An arginine sits in a loop of this target, a positive charge beside a site built mostly from strands. Around it lie greasy side chains, a few acids and a stretch of strand whose backbone can pair with a partner. A good binder has to satisfy all of these at once.

The target is a PaaI family thioesterase from a Chloroflexota bacterium, possibly just one domain of it. Thioesterases are enzymes that cut thioester bonds. Every structure and binding outcome below is computed; none has been measured in a laboratory.

Target sequence: MSEPDLETRLAFVREFAQTSPYYKSMGMTLAEVGDGHAVLRLEIQAQHLNADGILHGGVLPAIADGAMGNALRTIRGEGSQVFTAEVNLQFLRPVTGGTLLADGRVVQSGRRLSFAEAEIRDEASGKVYARATGVFIIEAK

The binder is a 67-residue minibinder with two long helices joined by a short strand.

Starting design: MKYSREEAFEVWQELNEIRRKIAEAEGYGYASALYVNGPIFDKYRDEIVEALKKYREEAKKELEALQ

Computed backbone of the complex, before any changes:
């Protein structure tokens, strides 16, 4: 059986992100998608801040995980489920506001185990806020 | 299993220390967090540890290039 072509896999990822209640709730949108690559965008708003007005510590890992997962979905397509096994997040700079881009890329995609990386930066300035690596399990649907 | 949970954590700690040095050399602050799905980790522990070792070797090369 031949694998779906790239455009079919990219269309799937766009649909997956567009219809996600989780992405809608978090305010995450898919800004770019390509072969082994996905960028999520999040405009920081009040719901992302803690009571002291500081970016909630879970925001960066959430968008990094999403970007890495979607990058893998561009490779694996609709026929696979992508499960997060491990995410390591490196907090490099404090986030002061603006819009986040989480730039996710596949490092290696094996039969069951796949690896990805992400970089989170400010959309306007390009300042790097965080880096991530992740290990993902791939299972057929 | 080839690796214990303790051995896995040691690999992660080594990797994290190298990444801290890289971040500081680049002028960043540093904190980190590890999120693990325990049941998946236990099922695939050996493979995950091998992946972490690959990340560690890549990080060592990056650190050498900065020094």
């Amino acid at each position: 059986m031949s694998e779906p072509d790239l455009e079919t896999r990219l269309a799937f990822v766009r649909e997956f992100a567009q219809t996600s209640p989780y992405y809608k709730s978090m305010g995450m949108t898919l800004a770019e998608v390509g072969d082994g690559h996905a960028v999520l965008r999040l405009e920081i708003q009040a719901q992302h801040l803690n009571a002291d007005g500081i970016l909630h510590g879970g925001v960066l890992p959430a968008i990094a995980d999403g970007a890495m997962g979607n990058a893998l979905r561009t490779i694996r397509g609709e026929g696979s489920q992508v499960f997060t096994a491990e995410v390591n997040l490196q907090f490099l700079r404090p986030v002061t506001g603006g819009t986040l881009l989480a730039d996710g890329r596949v490092v290696q995609s094996g039969r069951r185990l796949s690896f990805a990386e992400a970089e989170i930066r400010d959309e306007a300035s390009g300042k790097v806020y965080a880096r991530a690596t992740g290990v993902f399990i791939i299972e057929a649907k | 299993m080839k690796y214990s949970r303790e051995e896995a954590f040691e690999v992660w700690q080594e990797l994290n220390e190298i990444r801290r040095k890289i971040a500081e050399a680049e002028g960043y602050g540093y904190a980190s967090a590890l999120y693990v799905n325990g049941p998946i980790f236990d099922k695939y522990r050996d493979e995950i540890v091998e992946a972490l070792k690959k990340y560690r070797e890549e990080a060592k090369k990056e650190l050498e290039a900065l020094q």

The arginine is R112, and in the starting model the binder's E47 forms a salt bridge with it. The binder's strand, roughly residues 29 to 35, lines up beside the target strand that runs from F83 to F91. Its second helix, from about residue 40 onward, lies over the target's F83, A85, F115, V135 and I137. Each round below tries one edit or several on the reference, the best design so far.

## Round 1: A31V

A31 is in the middle of the binder's strand. Its backbone pairs with the backbone of the target's F91, and its small side chain rests on the same residue. The edit swaps in valine, which is bulkier but still nonpolar.

By the model's reckoning, the A31V variant is a weaker binder than the reference, which stays unchanged. The prediction no longer places V31 reliably against the target, so there are no new contacts to read, and the cause stays open.

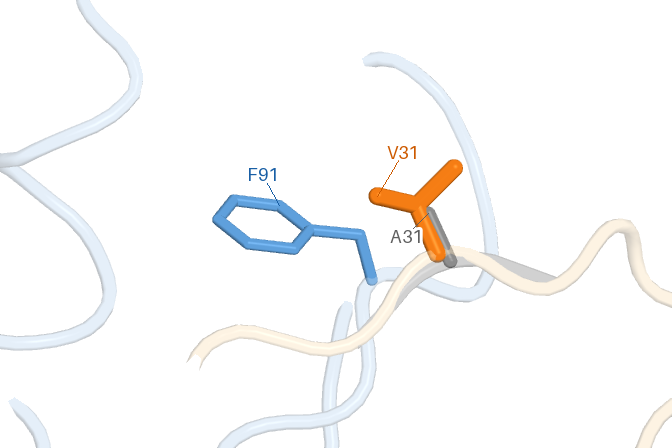
Close-up of A31V, with the old side chain in gray, the new one in orange and the target's F91 in blue. These views use one predicted model apiece and draw its polar contacts as dashes; a bond that most other predictions lack is treated as absent in the text.

## Round 2: W12R + Y28I + A31V

This round combines three edits. W12, on the first helix, only grazes the target's E86 and N88. Y28, in the loop before the strand, lies against the target's L92 and R93. A31 pairs with and touches F91, as before.

With W12R + Y28I + A31V, the binder appears, in the prediction, to bind the target less tightly. The reference stands. None of the three new side chains settles into a dependable position. A31V alone also came out weaker, so it may contribute here, but nothing separates the effects of W12R and Y28I.

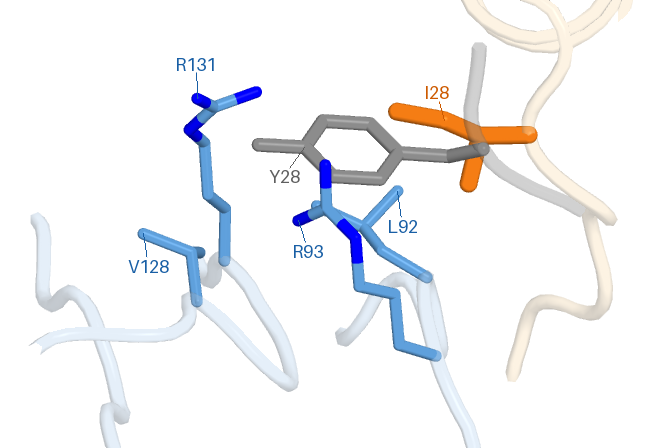
Close-up of Y28I, with the target's L92, R93, V128 and R131 drawn.

## Round 3: Y55R

Y55 is near the far end of the second helix. Its ring lies against the target's F115 and T133, and its side chain hydrogen-bonds to the backbone of A116 and G134. Arginine replaces that ring with a long, positively charged chain.

After Y55R, the binder is predicted to hold on to the target about as tightly as the reference does, so the edit isn't kept. R55 now hydrogen-bonds to the target's Q108, as does the neighboring K54, while the binder's R19 loses its contact with Q90. The new polar contacts probably make up for the lost aromatic packing.

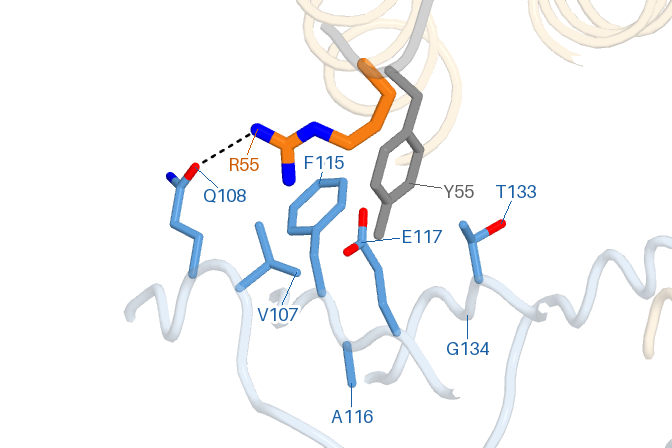
Close-up of Y55R, with the target's V107, Q108, F115, A116, E117, T133 and G134 drawn.

## Round 4: E47L

E47, on the second helix, is the binder residue that forms the salt bridge with the target's R112. Leucine gives up the charge for a greasy side chain.

As a result of E47L, predicted affinity toward the target is neither gained nor lost, and the reference keeps its glutamate. L47 lies against the target's L113 instead, and the binder's Y44 no longer touches R112. A likely reading is that one nonpolar contact roughly offsets the lost charge pair.

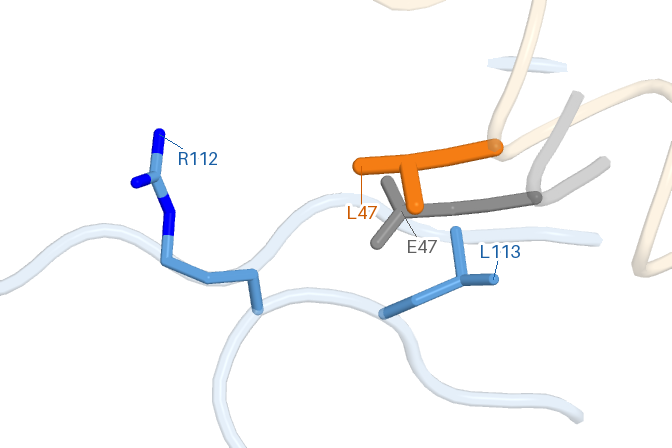
Close-up of E47L, with the target's R112 and L113 drawn.

## Round 5: I48L

I48 sits next to E47 and presses on the target's A85 and V135. Leucine has the same number of atoms, arranged differently.

Of the two, the reference and the I48L variant, the better predicted binder of the target is neither. The reference is unchanged. L48 touches the same two residues, A85 and V135, which fits a swap between side chains of equal size and similar greasiness.

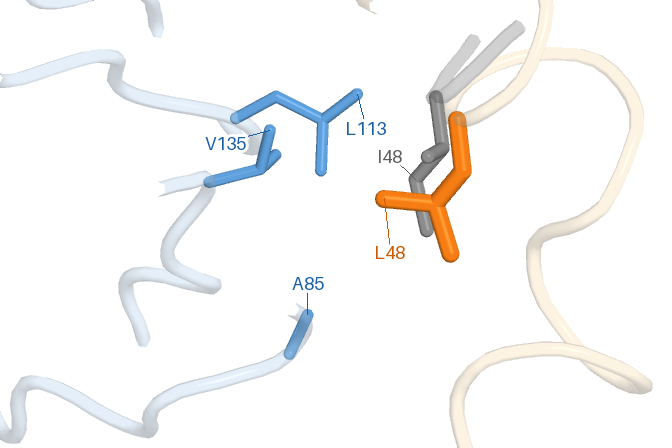
Close-up of I48L, with the target's A85, L113 and V135 drawn.

## Round 6: Y35Q

Y35 is at the end of the binder's strand. Its ring lies on the target's P61 and V87, and its backbone pairs with V87. Glutamine is smaller, and polar where tyrosine is mostly aromatic.

By the model's reckoning, the Y35Q variant is a far stronger binder than the reference, and it becomes the new reference. The whole binder shifts. Q35 now pairs through its backbone with the target's A85, while its side chain hydrogen-bonds to the backbone of T84. Elsewhere, R19 forms a salt bridge with E86, G29 pairs with F91 and Y30 rests on N88. In exchange, R19 gives up its contacts with Q90 and T133, and E26 loses its salt bridge with R131. Glutamine's polar side chain suits the exposed backbone at T84, though the shift as a whole may matter just as much.

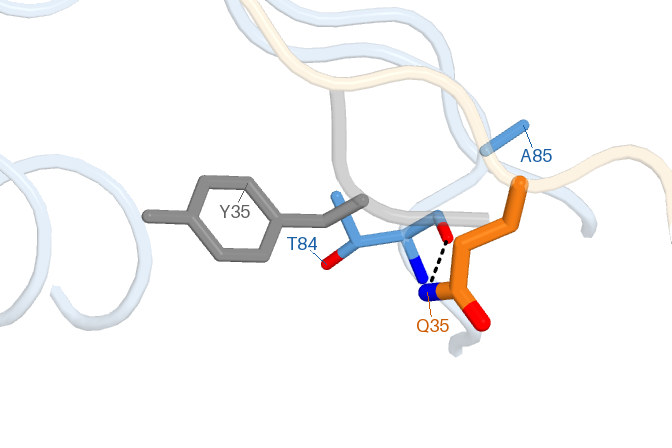
Close-up of Y35Q, with the old binder laid onto the new pose and the target's T84 and A85 drawn.

## Round 7: A31V

The edit from round 1 returns, now in the shifted pose. Here A31 pairs with the backbone of the target's L89, while its side chain still touches F91.

With A31V, the binder appears, in the prediction, to bind the target just as tightly. The reference keeps its alanine. V31 holds the pairing with L89 and the contact with F91, and adds packing on L89. That extra nonpolar contact is probably too small to count for much alone.

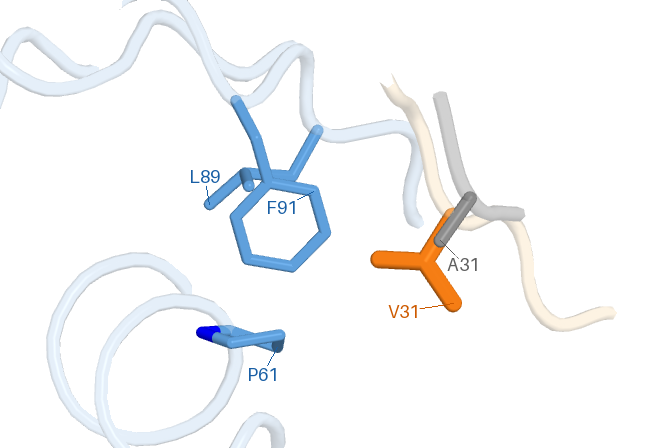
Close-up of A31V in the shifted pose, with the target's P61, L89 and F91 drawn.

## Round 8: G29Q + A31V + Y55R

Three edits go in together. G29 starts the strand and, having no side chain, meets the target's F91 only through its backbone. A31 is as in round 7. Y55, in the shifted pose, lies on the target's F115 and V135.

After G29Q + A31V + Y55R, the binder is predicted to hold on to the target more tightly than the reference does. All three edits carry forward. Q29 keeps the backbone pairing with F91, and V31 again touches both L89 and F91. R55 hydrogen-bonds to the backbone of G134 and still packs on V135. W12 now packs on and hydrogen-bonds to E86, and R19 touches N88, while Y30 loses N88. A31V alone made no real difference in this pose, so the gain probably needs at least one of the other two, but which one is unresolved.

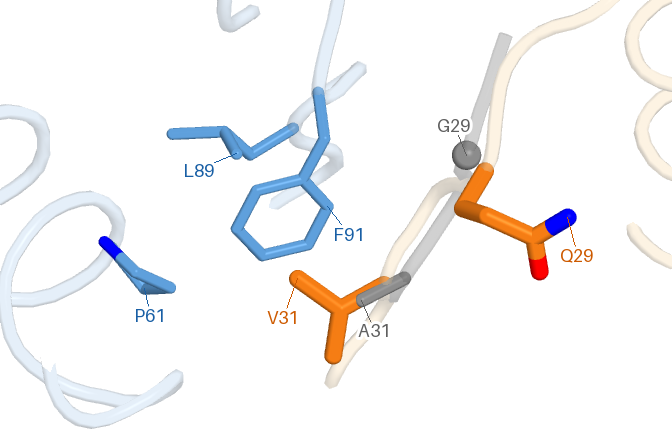
Close-up of A31V and G29Q, with the target's P61, L89 and F91 drawn.

## Round 9: I40E

I40 is at the start of the second helix, against the target's F83, I137 and E139. Glutamate brings a negative charge.

As a result of I40E, a large share of the predicted affinity toward the target is lost, and the reference stays. E40 touches only F83. Farther away, W12 loses its hydrogen bond to E86 and R55 loses its contacts with G134 and V135, while Q29 gains F91. A charged side chain is likely a poor match for greasy F83 and I137.

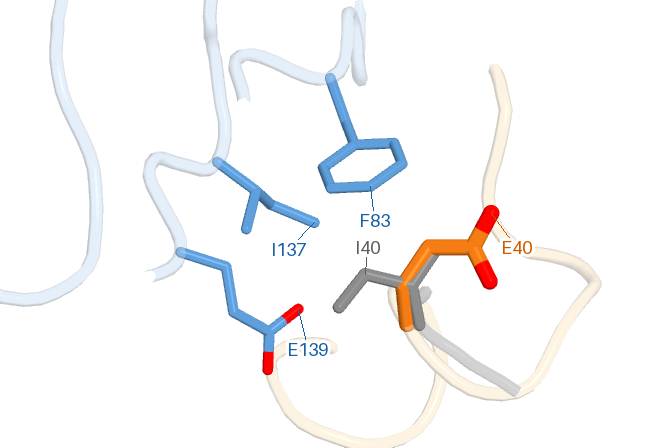
Close-up of I40E, with the target's F83, I137 and E139 drawn.

## Round 10: F41L

F41, next to I40, presses its ring against the target's F83, A85 and I137. Leucine is also greasy, but smaller and without a ring.

Of the two, the reference and the F41L variant, the better predicted binder of the target is the reference, by a wide margin. It carries on unchanged. L41 makes no lasting contact with the target. I40 loses E139, W12 loses its hydrogen bond to E86, and Y30 picks up N88. The smaller side chain probably can't cover what the ring covered.

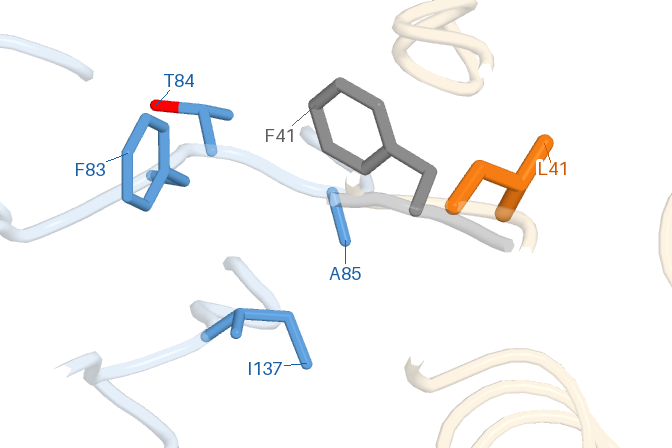
Close-up of F41L, with the target's F83, T84, A85 and I137 drawn.

## Round 11: F41W

The same phenylalanine, with the same three contacts, now becomes tryptophan, which is aromatic but larger.

By the model's reckoning, the F41W variant is a far weaker binder than the reference, which remains in place. W41 only brushes A85 and I137. W12 loses its packing and hydrogen bond with E86, and Y28 loses a hydrogen bond to Q90. The larger ring system may simply be too big for this spot.

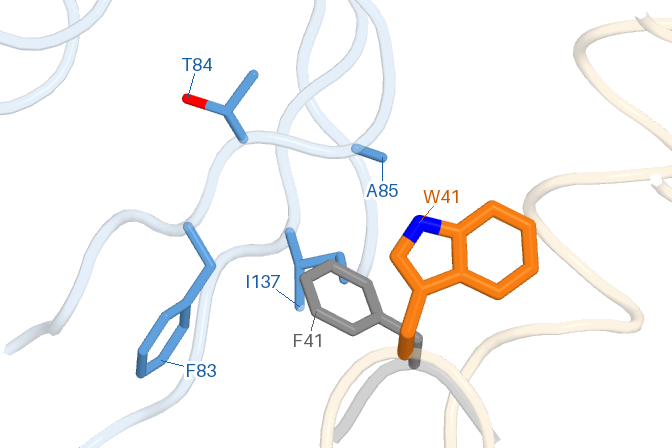
Close-up of F41W, with the target's F83, T84, A85 and I137 drawn.

## Round 12: I40R

I40, which rests on the target's F83, I137 and E139, now becomes arginine, whose positive charge could meet the negative one on E139.

With I40R, the binder appears, in the prediction, to bind the target far less tightly. The isoleucine stays in the reference. R40 keeps all three contacts and does form a salt bridge with E139, and Y30 gains Q90. But the neighboring F41 loses F83, A85 and I137. The new charge pair probably doesn't repay that lost greasy contact.

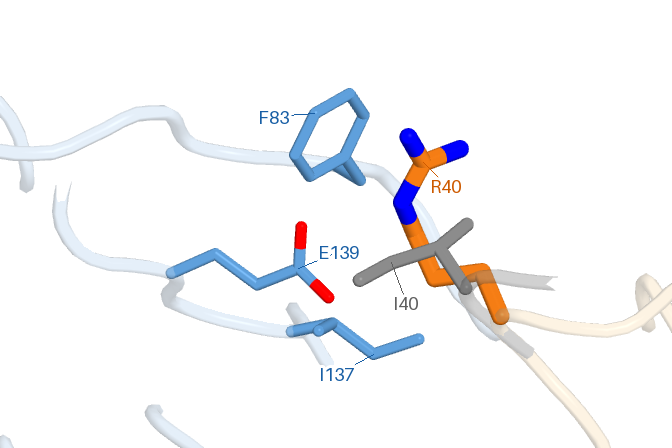
Close-up of I40R, with the target's F83, I137 and E139 drawn.

## Round 13: A33F

A33 is in the binder's strand and pairs through its backbone with the target's V87. Its small side chain makes no notable contact. Phenylalanine adds a large nonpolar ring.

After A33F, the binder is predicted to hold on to the target more tightly than the reference does, and the edit carries forward. F33 keeps the pairing with V87 and lays its side chain on V87 and T84. W12 loses its hydrogen bond to E86. The likely benefit is the added nonpolar surface.

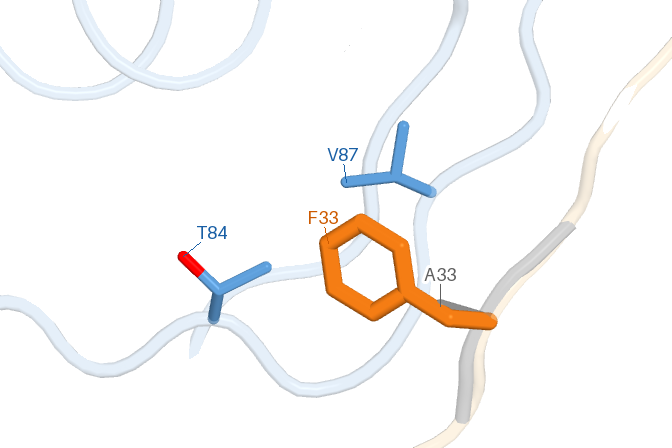
Close-up of A33F, with the target's T84 and V87 drawn.

## Round 14: L34K

L34, next along the strand, packs on the target's E86. Lysine would put a positive charge near that acid.

As a result of L34K, much of the predicted affinity toward the target is lost, and the reference keeps leucine. K34 still packs on E86, and W12 regains its hydrogen bond there, while F33 loses T84. These contacts don't explain so large a drop.

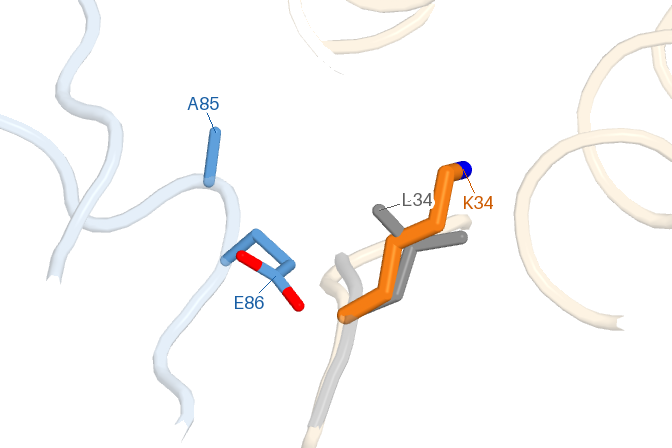
Close-up of L34K, with the target's A85 and E86 drawn.

## Round 15: Y30A

Y30, also in the strand, only skims the target's N88, L89, Q90 and F91. Alanine removes nearly all of its side chain.

Of the two, the reference and the Y30A variant, the better predicted binder of the target is neither, so the tyrosine stays. A30 skims the same four residues. W12 regains its hydrogen bond to E86, but S32 loses its hydrogen bonds to E86 and to the backbone of V87. The tyrosine ring was probably doing little here.

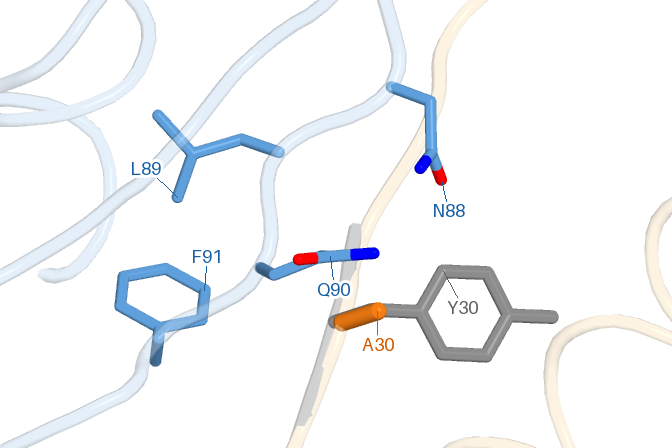
Close-up of Y30A, with the target's N88, L89, Q90 and F91 drawn.

## Round 16: S32N + F33I + F41I

Three edits come together. S32 hydrogen-bonds to the target's E86 and to the backbone of V87, and touches N88. F33 covers T84 and V87. F41 covers F83, A85 and I137.

By the model's reckoning, the S32N + F33I + F41I variant is a far weaker binder than the reference, which stands. None of the three new side chains finds a dependable place. Losing the F41 ring fits the earlier results there, but the three effects can't be separated.

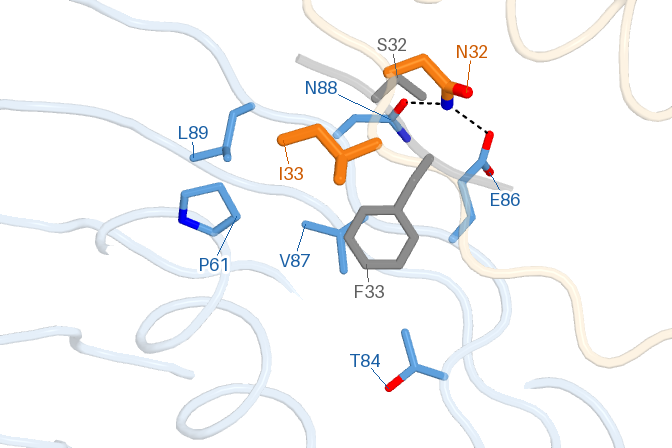
Close-up of F33I and S32N, with the target's P61, T84, E86, V87, N88 and L89 drawn.

## The final design

The best design is the reference from round 13, which carries G29Q, A31V, A33F, Y35Q and Y55R. It is predicted to bind far better than the starting design.

Final design: MKYSREEAFEVWQELNEIRRKIAEAEGYQYVSFLQVNGPIFDKYRDEIVEALKKRREEAKKELEALQ

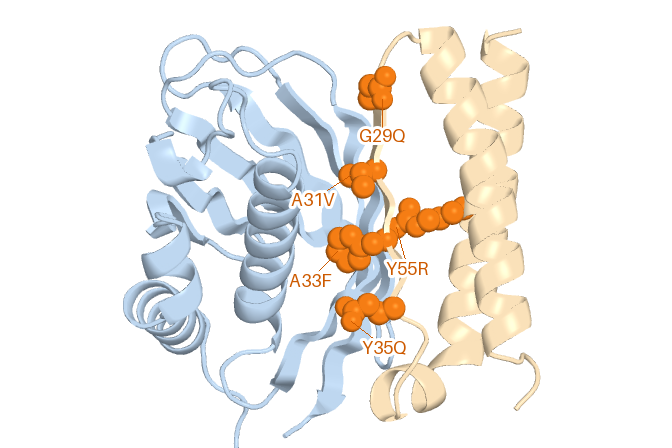
The whole final complex, with the target in pale blue, the binder in pale orange and the side chains that differ from the start as orange spheres.

## What this target wants from a binder

The predictions favor a strand that pairs with the target's F83 to F91 stretch and a helix that covers the greasy patch beside it.

On the helix, position 41 wants phenylalanine: leucine and tryptophan both cost a great deal in the predictions. Position 40 wants a greasy side chain such as isoleucine. Charge of either sign is heavily penalized there, even when it pairs with E139. Positions 47 and 48 are more forgiving, at least in the starting pose, where leucine did as well as glutamate against R112 and as well as isoleucine against A85 and V135.

On the strand, position 35 favors glutamine, whose side chain reaches the backbone of T84. Position 33 favors a large nonpolar side chain over alanine, and phenylalanine is the best supported choice. Position 34 should stay leucine rather than lysine, though the reason is unclear. Position 30 tolerates alanine. Valine at 31 depends on the pose: it looked harmful before the shift and neutral after it. Glutamine at 29 and arginine at 55 came in as part of a winning group, so their separate worth is unproven.

What to avoid, then, is charge at position 40, any change of size at 41, and trusting a new charge pair to make up for lost greasy contact.